The target was the molybdopterin synthase sulfur carrier subunit from Betaproteobacteria.

Target sequence: MPKINLRLFALLREQTGVDRESLQTSAQSVAALRAELVQRGGAWASLQESARFKAAINQTLAGEDHAIQDGDEVAFFPPVTGG

Starting antibody Fv, numbered sequentially along each chain: VH: QVQLKQSGPGLVQPSQSLSITCTVSGFSLTSYWVHWVRQSPGKGLEWLGVITVDDYKIYNTPFTSRLSINKDNSKSQVFFKMNSLQSNDTAIYYCARVFDEGDDSFGYWGQGTLVTVSA VL: DILLTQSPVILSVSPGERVSFSCRASQSIGDNLHWYQQRTNGSPRLLIKYASELVSGIPSRFSGSGSGTDFTLSINSVESEDIADYYCQQNDGWSATFGAGTKLELK

Co-folded model of the target and the binder:
């Protein structure tokens, strides 16, 4: 199974307690990975709102349909945050 | 009061690099992200990228291969560097910050830096 | 990503008239639509956030409305200081995008 490096920022990092995570996943897109993480429940459910948490793959903005490949770094972050 | 002040205008020859310094006051770079937006005749306002409080960088797709954003928290400075400029990169470049924590809008803007790429 | 279409390109009005600026999104963005004013040689100035929330310090003659795909910025009595370009911006899609702007000018 592909392995990716997850990065979380701001409120999502604070509420999940996760800054970085190495994850084996069968998700093939940002949307699929988002859905998988939401199923963890708790603070992860906030990822359902893609407008609230944008994605980047390897430091480049990525849309929901963007493919995920083995070794990718995938970040979820709020769009215009402070704090 | 929140201010973002940018280094002055630039004339850049084709294929050379652009560097702009955004010096902030009234807030800390450890508390707020700083975004970069440009305004050109051809494409209007375009979001270019951001540097987070943790020094993580996120770039818009067209710019990811040639844009570098860095900062020095102790000097309250954000550094914008873009390589391989061409004539369609002629634009006014802005640094910007969110209005309030949690907002999705740009409340504070630098004065802009006009960059002209000679033909 | 999400395309914002602003209309008209130019609005010409007399002082004291009411004007409205249109912004249409290529897909529903809820209320994630923000309005900016840009005067000649100035930086963008945030007026309205989240479709209808007037930003502190902005004159009450400005208002915003709409949700989903159709959004309106209004000035209920135009003053000479309102001569500027007006832009909408969304952040519901995977990147922030801006409309092409509407120029407000006096007759």
């Amino acid at each position: 199974m592909p392995k990716i490096n997850l990065r979380l920022f701001a409120l999502l990092r604070e509420q999940t307690g996760v800054d970085r995570e190495s994850l084996q996943t069968s998700a093939q897109s940002v949307a699929a990975l988002r859905a998988e993480l939401v199923q963890r429940g708790g603070a992860w459910a906030s990822l359902q709102e893609s407008a609230r948490f944008k994605a980047a793959i390897n430091q480049t903005l990525a849309g929901e349909d963007h493919a995920i490949q083995d070794g990718d770094e995938v970040a979820f972050f709020p769009p215009v945050t402070g704090g | 009061q929140v201010q973002l002040k940018q280094s002055g205008p630039g004339l850049v020859q084709p294929s050379q690099s652009l560097s702009i310094t955004c010096t902030v006051s009234g807030f800390s770079l450890t508390s707020y992200w700083v975004h970069w937006v440009r305004q050109s005749p051809g494409k209007g306002l375009e979001w270019l990228g951001v540097i987070t409080v943790d020094d993580y960088k996120i770039y818009n797709t067209p710019f990811t291969s040639r844009l570098s954003i860095n900062k020095d928290n102790s000097k309250s400075q954000v550094f914008f560097k873009m390589n391989s400029l061409q004539s369609n990169d002629t634009a006014i470049y802005y640094c910007a910050r969110v209005f309030d924590e949690g907002d999705d809008s740009f409340g504070y803007w630098g004065q802009g830096t006009l960059v002209t790429v000679s033909a | 990503d999400i395309l914002l279409t602003q209309s008209p390109v130019i609005l010409s009005v007399s002082p004291g008239e009411r004007v409205s600026f249109s912004c249409r999104a290529s897909q529903s963005i809820g209320d994630n639509l923000h309005w900016y004013q840009q005067r000649t040689n100035g930086s963008p100035r945030l007026l309205i956030k989240y479709a209808s929330e007037l930003v502190s310090g902005i004159p009450s003659r400005f208002s915003g409305s709409g949700s989903g795909t159709d959004f309106t910025l209004s000035i209920n009595s135009v003053e000479s200081e309102d001569i500027a370009d007006y832009y909408c911006q969304q952040n519901d899609g995977w990147s922030a995008t801006f409309g092409a702007g509407t120029k407000l000018e006096l007759k």

All structures and binding outcomes here were predicted by computation, not measured in an assay.

Round 1 paired heavy p.Lys57Gly with heavy p.Gly102Tyr. Put simply, they tightened predicted binding, and both were kept. Lys57 had only grazed target Gln59, whereas Gly57 hydrogen-bonded to it through the backbone, perhaps helped by glycine's flexibility. Tyr102 brushed target Val80, while heavy Ser31 and Tyr32 lost contact with the target's tail. Neither change was tested alone.

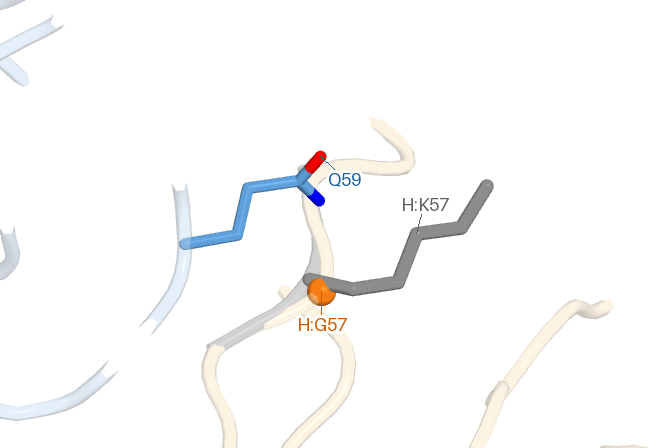
Heavy p.Lys57Gly beside target Gln59, with the old side chain gray, the new one orange and the target blue. These views use one predicted model apiece and draw its polar contacts as dashes; only those that persist from model to model count as bonds in the text.

Round 2 tried heavy p.Asp54Lys and heavy p.Asp104Ile. This variant's predicted hold was far weaker than that of the best design so far, and it was dropped. Asp54 had formed a salt bridge with target Arg13, and Asp104 had rested against target Pro79 and Val80. Lysine could plausibly repel the arginine, but the variant could not be placed reliably, leaving its contacts unknown.

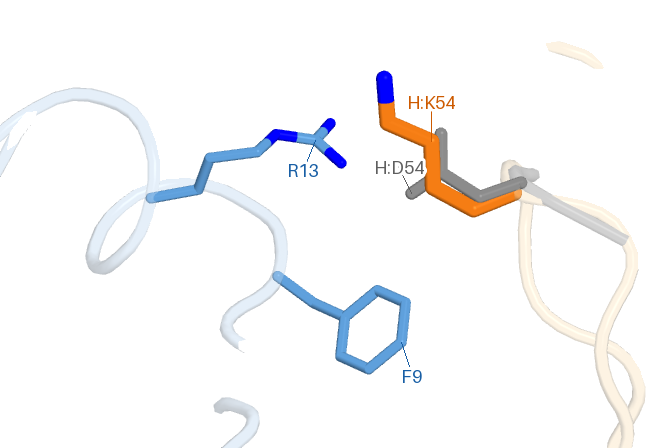
Heavy p.Asp54Lys, laid onto the earlier design's pose, near target Phe9 and Arg13.

Round 3 made heavy p.Glu101Leu. My read of the prediction was a loss in affinity, so Glu101 stayed. Glutamate had skimmed the target's tail from Val80 to Gly83, and leucine settled against Gly82 and Gly83, which offer little hydrophobic surface. Meanwhile, heavy Trp47 and Ile58 lost their packing against target Leu61, possibly the greater cost.

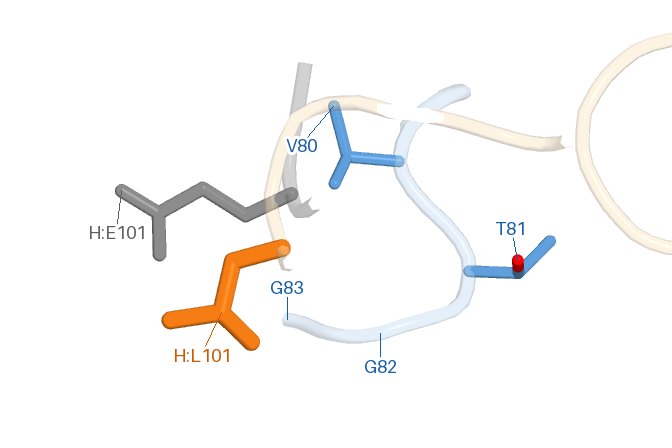
Heavy p.Glu101Leu alongside target Val80, Thr81, Gly82 and Gly83.

Round 4 introduced heavy p.Tyr56Ser. In short, the binder was predicted to stick far less tightly, and the change was discarded. Tyr56, in CDR-H2, had lain across target Arg7, Phe9, Gln59, Glu73 and Ala75, hydrogen-bonding to Glu73. Serine bonded to Arg7 and touched Phe9, but was apparently too small to cover this largely beta-strand surface.

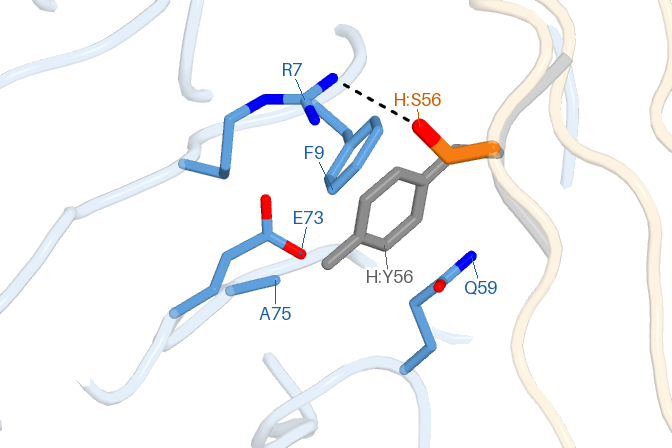
Heavy p.Tyr56Ser with target Arg7, Phe9, Gln59, Glu73 and Ala75.

Round 5 combined heavy p.Tyr102Phe and light p.Asp92Phe. The variant's computed hold was essentially unchanged, and neither was kept. Light Phe92 leaned on target Ala51, which aspartate had only brushed. Heavy Phe102 found no lasting partner, and heavy Thr61 lost its hydrogen bond to the backbone of target Leu61. Small gains and losses may have cancelled.

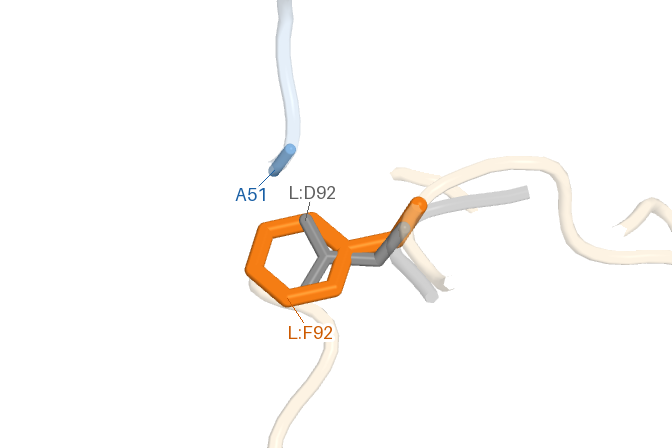
Light p.Asp92Phe next to target Ala51.

Round 6 tested heavy p.Trp33Tyr in CDR-H1. I read the prediction as a gain in affinity, and the change joined the best design so far. Tryptophan had contacted target Phe77 and Thr81. Tyrosine lay against target Pro79 and Thr81 and hydrogen-bonded to the backbone of Pro78, suggesting that a slimmer ring with a hydroxyl suited this loop. Heavy Ser31 and Glu101 also gained backbone hydrogen bonds to target Thr81 and Gly82, respectively, although heavy Thr61 lost its contacts.

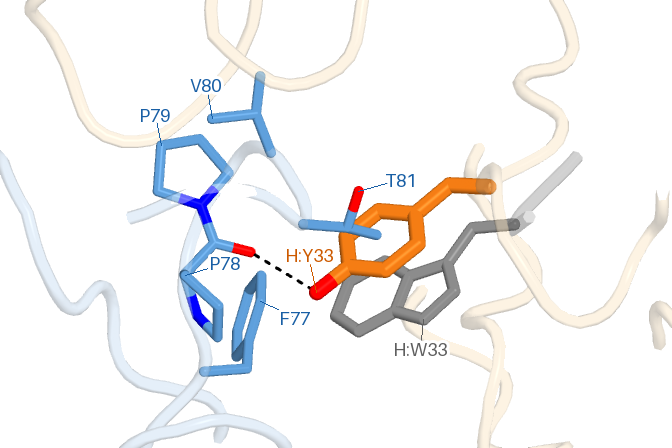
Heavy p.Trp33Tyr beside the target stretch from Phe77 to Thr81.

Round 7 brought heavy p.Tyr59Lys and heavy p.Tyr102Trp. Simply put, they loosened predicted binding and were left behind. Lys59 preserved the backbone hydrogen bonds with target Gln59 and Leu61, and Trp102 met target Gly82 as tyrosine had. The contacts did not explain the loss.

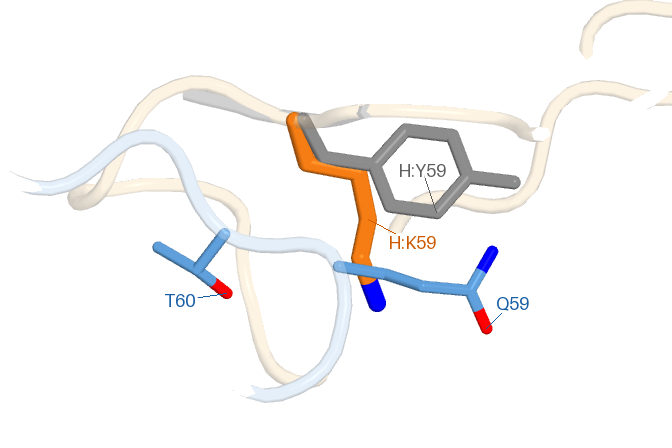
Heavy p.Tyr59Lys near target Gln59 and Thr60.

Round 8 paired heavy p.Asp54Glu with heavy p.Tyr56Phe. In this variant, the modelled hold was about the same, so neither was adopted. Glu54 kept the salt bridge to target Arg13 and added a hydrogen bond to the backbone of target Ala10. Phe56 covered the same patch as tyrosine without bonding to target Glu73. The ring seemed to matter more than its hydroxyl, though glutamate may have compensated.

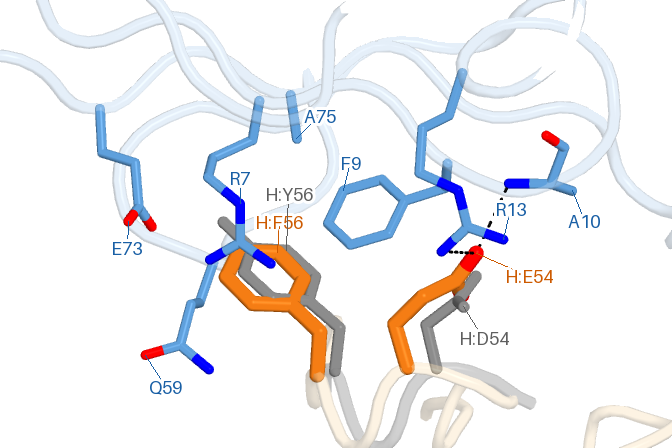
Heavy p.Asp54Glu and p.Tyr56Phe among target Arg7, Phe9, Ala10, Arg13 and Glu73.

Round 9 tried heavy p.Asp54Phe and heavy p.Tyr56Asn. My reading was a large loss in predicted affinity, and both were dropped. Phe54 touched target Phe9 and Ala10 but had no charge to pair with Arg13. Asn56 reached target Phe9 and Phe77 while abandoning most of tyrosine's footprint. Light Asn91 and Gly93 also lost their backbone hydrogen bonds to target Lys54.

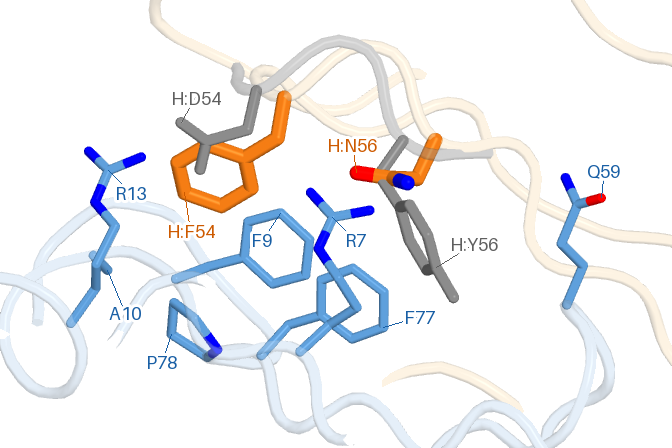
Heavy p.Asp54Phe and p.Tyr56Asn with target Arg7, Phe9, Ala10, Arg13 and Phe77.

Round 10 combined heavy p.Tyr59Leu and heavy p.Asp104Phe. In plain terms, the binder was expected to stick far less tightly, and the pair was discarded. Leu59 retained its backbone bonds but stopped packing against target Gln59. Phe104 pressed against target Pro79 and Val80, where aspartate had made only glancing contact. Its bulk may have disturbed the target's tail, since heavy Ser31 and Glu101 lost their hydrogen bonds there.

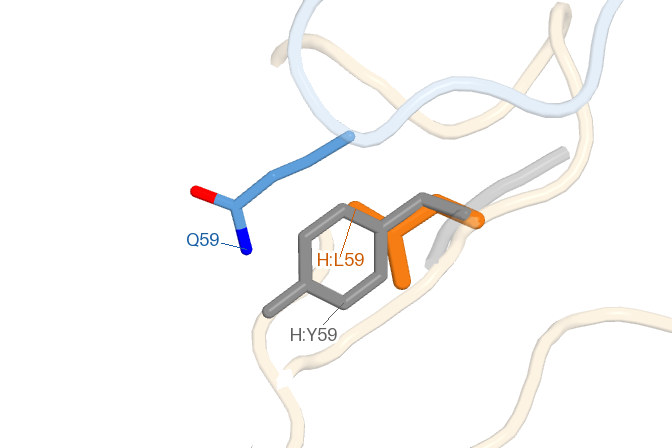
Heavy p.Tyr59Leu beside target Gln59.

Round 11 introduced heavy p.Tyr56Trp and light p.Gly93Asp. The variant's predicted grip was far weaker, and it was set aside. Despite its size, Trp56 missed target Arg7 and Ala75 and lacked the hydrogen bond to Glu73. Light Asp93 formed no salt bridge with target Lys54, and the backbone bonds from light positions 91 and 93 to that lysine disappeared. Either change could have been responsible.

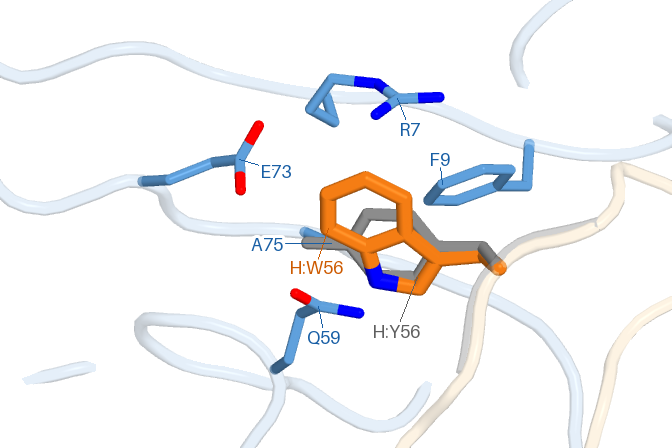
Heavy p.Tyr56Trp with target Arg7, Phe9, Gln59, Glu73 and Ala75.

Round 12 made heavy p.Thr52Leu and light p.Ser95Ala. My read was a gain in computed affinity, and both entered the best design so far. Thr52 had lacked a stable contact, whereas leucine reached target Phe9 and Phe77, an aromatic patch well suited to a hydrophobic side chain. Light position 95 grazed target Leu61 before and after. Leucine thus looked the likelier cause, although it was never isolated.

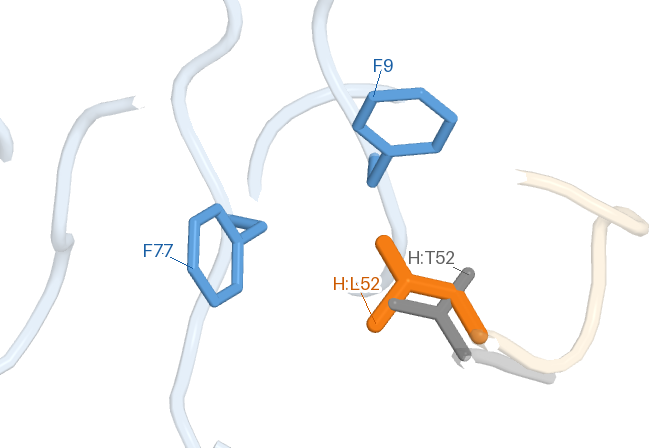
Heavy p.Thr52Leu near target Phe9 and Phe77.

Round 13 tested light p.Trp94Ser in CDR-L3. Put simply, the binder was predicted to stick much as before, so Trp94 remained. Tryptophan had spanned target Leu61, Ala62 and Gly63. Serine kept the Leu61 contact and added a backbone hydrogen bond to target Lys54, perhaps offsetting the lost surface.

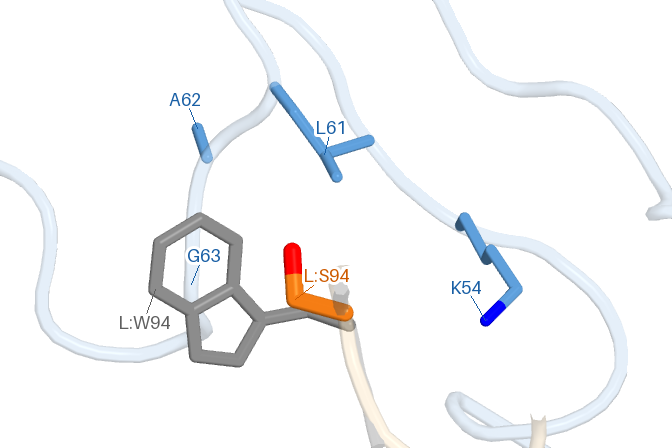
Light p.Trp94Ser with target Lys54, Leu61, Ala62 and Gly63.

Round 14 tried heavy p.Ser31Leu. This variant's modelled hold was about the same, and serine stayed. Both residues hydrogen-bonded to target Thr81 through their backbone, which probably made the side chain unimportant.

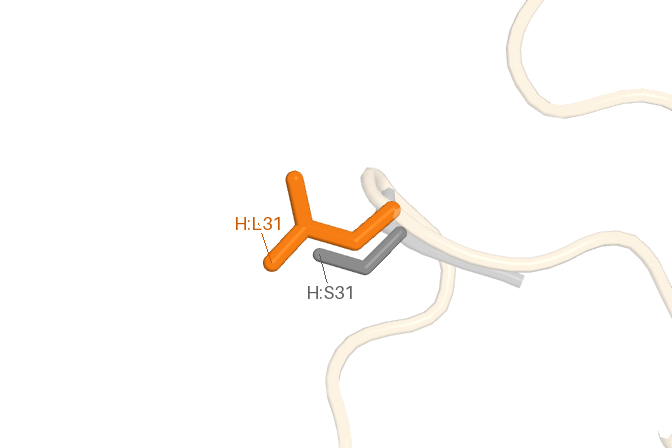
Heavy p.Ser31Leu in close-up.

Round 15 paired heavy p.Tyr102Thr with light p.Trp94Pro. I saw no real difference in predicted affinity, and neither was kept. Thr102 merely brushed target Val80 and Gly82, where tyrosine had rested on Gly82. Light Pro94 behaved like the earlier serine, touching target Leu61 and bonding through its backbone to target Lys54.

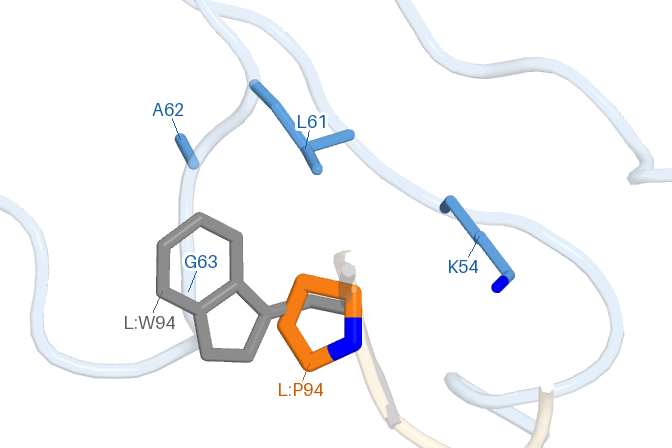
Light p.Trp94Pro beside target Lys54, Leu61, Ala62 and Gly63.

Round 16 revisited heavy p.Asp54Glu and heavy p.Tyr56Phe, now alongside heavy Leu52 and light Ala95. In short, predicted binding stayed much as before, and the pair was not adopted. Glu54 again kept the salt bridge to target Arg13 and bonded to target Ala10, while Phe56 kept the ring's packing but lost the bond to target Glu73.

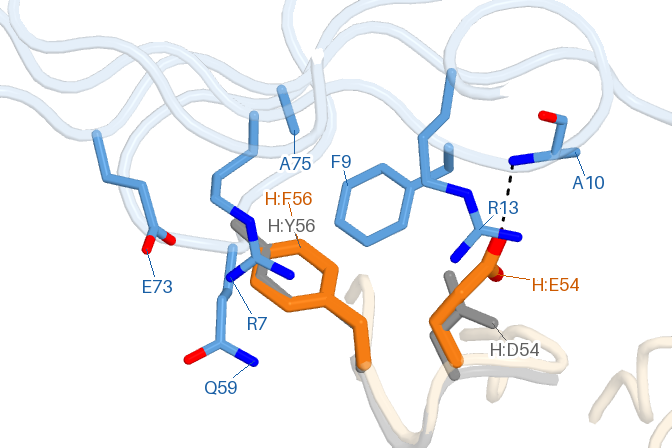
Heavy p.Asp54Glu and p.Tyr56Phe near target Arg7, Phe9, Ala10, Arg13 and Glu73.

The best design overall came from round 12 and was predicted to bind far better than the start, with a confidently modelled interface. It carried heavy p.Trp33Tyr, p.Thr52Leu, p.Lys57Gly and p.Gly102Tyr, plus light p.Ser95Ala.

Final sequences: VH: QVQLKQSGPGLVQPSQSLSITCTVSGFSLTSYYVHWVRQSPGKGLEWLGVILVDDYGIYNTPFTSRLSINKDNSKSQVFFKMNSLQSNDTAIYYCARVFDEYDDSFGYWGQGTLVTVSA VL: DILLTQSPVILSVSPGERVSFSCRASQSIGDNLHWYQQRTNGSPRLLIKYASELVSGIPSRFSGSGSGTDFTLSINSVESEDIADYYCQQNDGWAATFGAGTKLELK

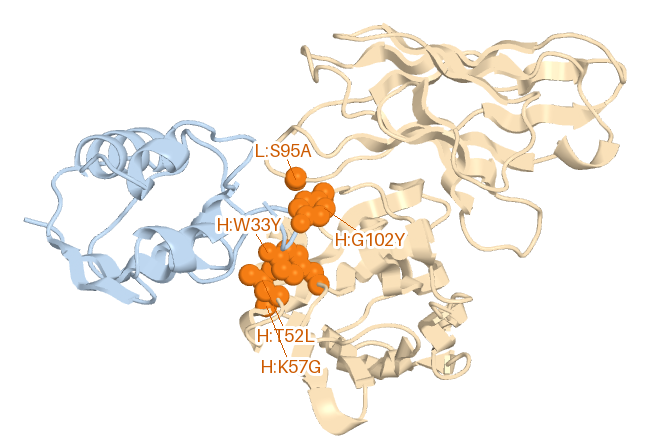
The whole final complex, with the target pale blue, the binder pale orange and side chains that differ from the start as orange spheres.

The predictions favored a binder whose CDR-H2 covered the target's strands. That meant a tyrosine-sized ring at heavy 56, an acid at heavy 54 facing target Arg13, and hydrophobic residues at heavy 52 and 58 around target Phe77. Heavy Gly57 and Tyr59 supplied backbone bonds to the target's Gln59 loop, heavy Tyr33 and Glu101 engaged its tail, and light Asn91 and Gly93 held target Lys54. Heavy 31 and 102 and light 92 and 94 appeared more tolerant.

The clearest things to avoid were serine at heavy 56 and leucine at heavy 101. On evidence from paired changes only, the predictions also disfavored losing the acid at heavy 54, asparagine or tryptophan at heavy 56, replacing heavy Tyr59, bulky hydrophobic residues at heavy 104, and aspartate at light 93.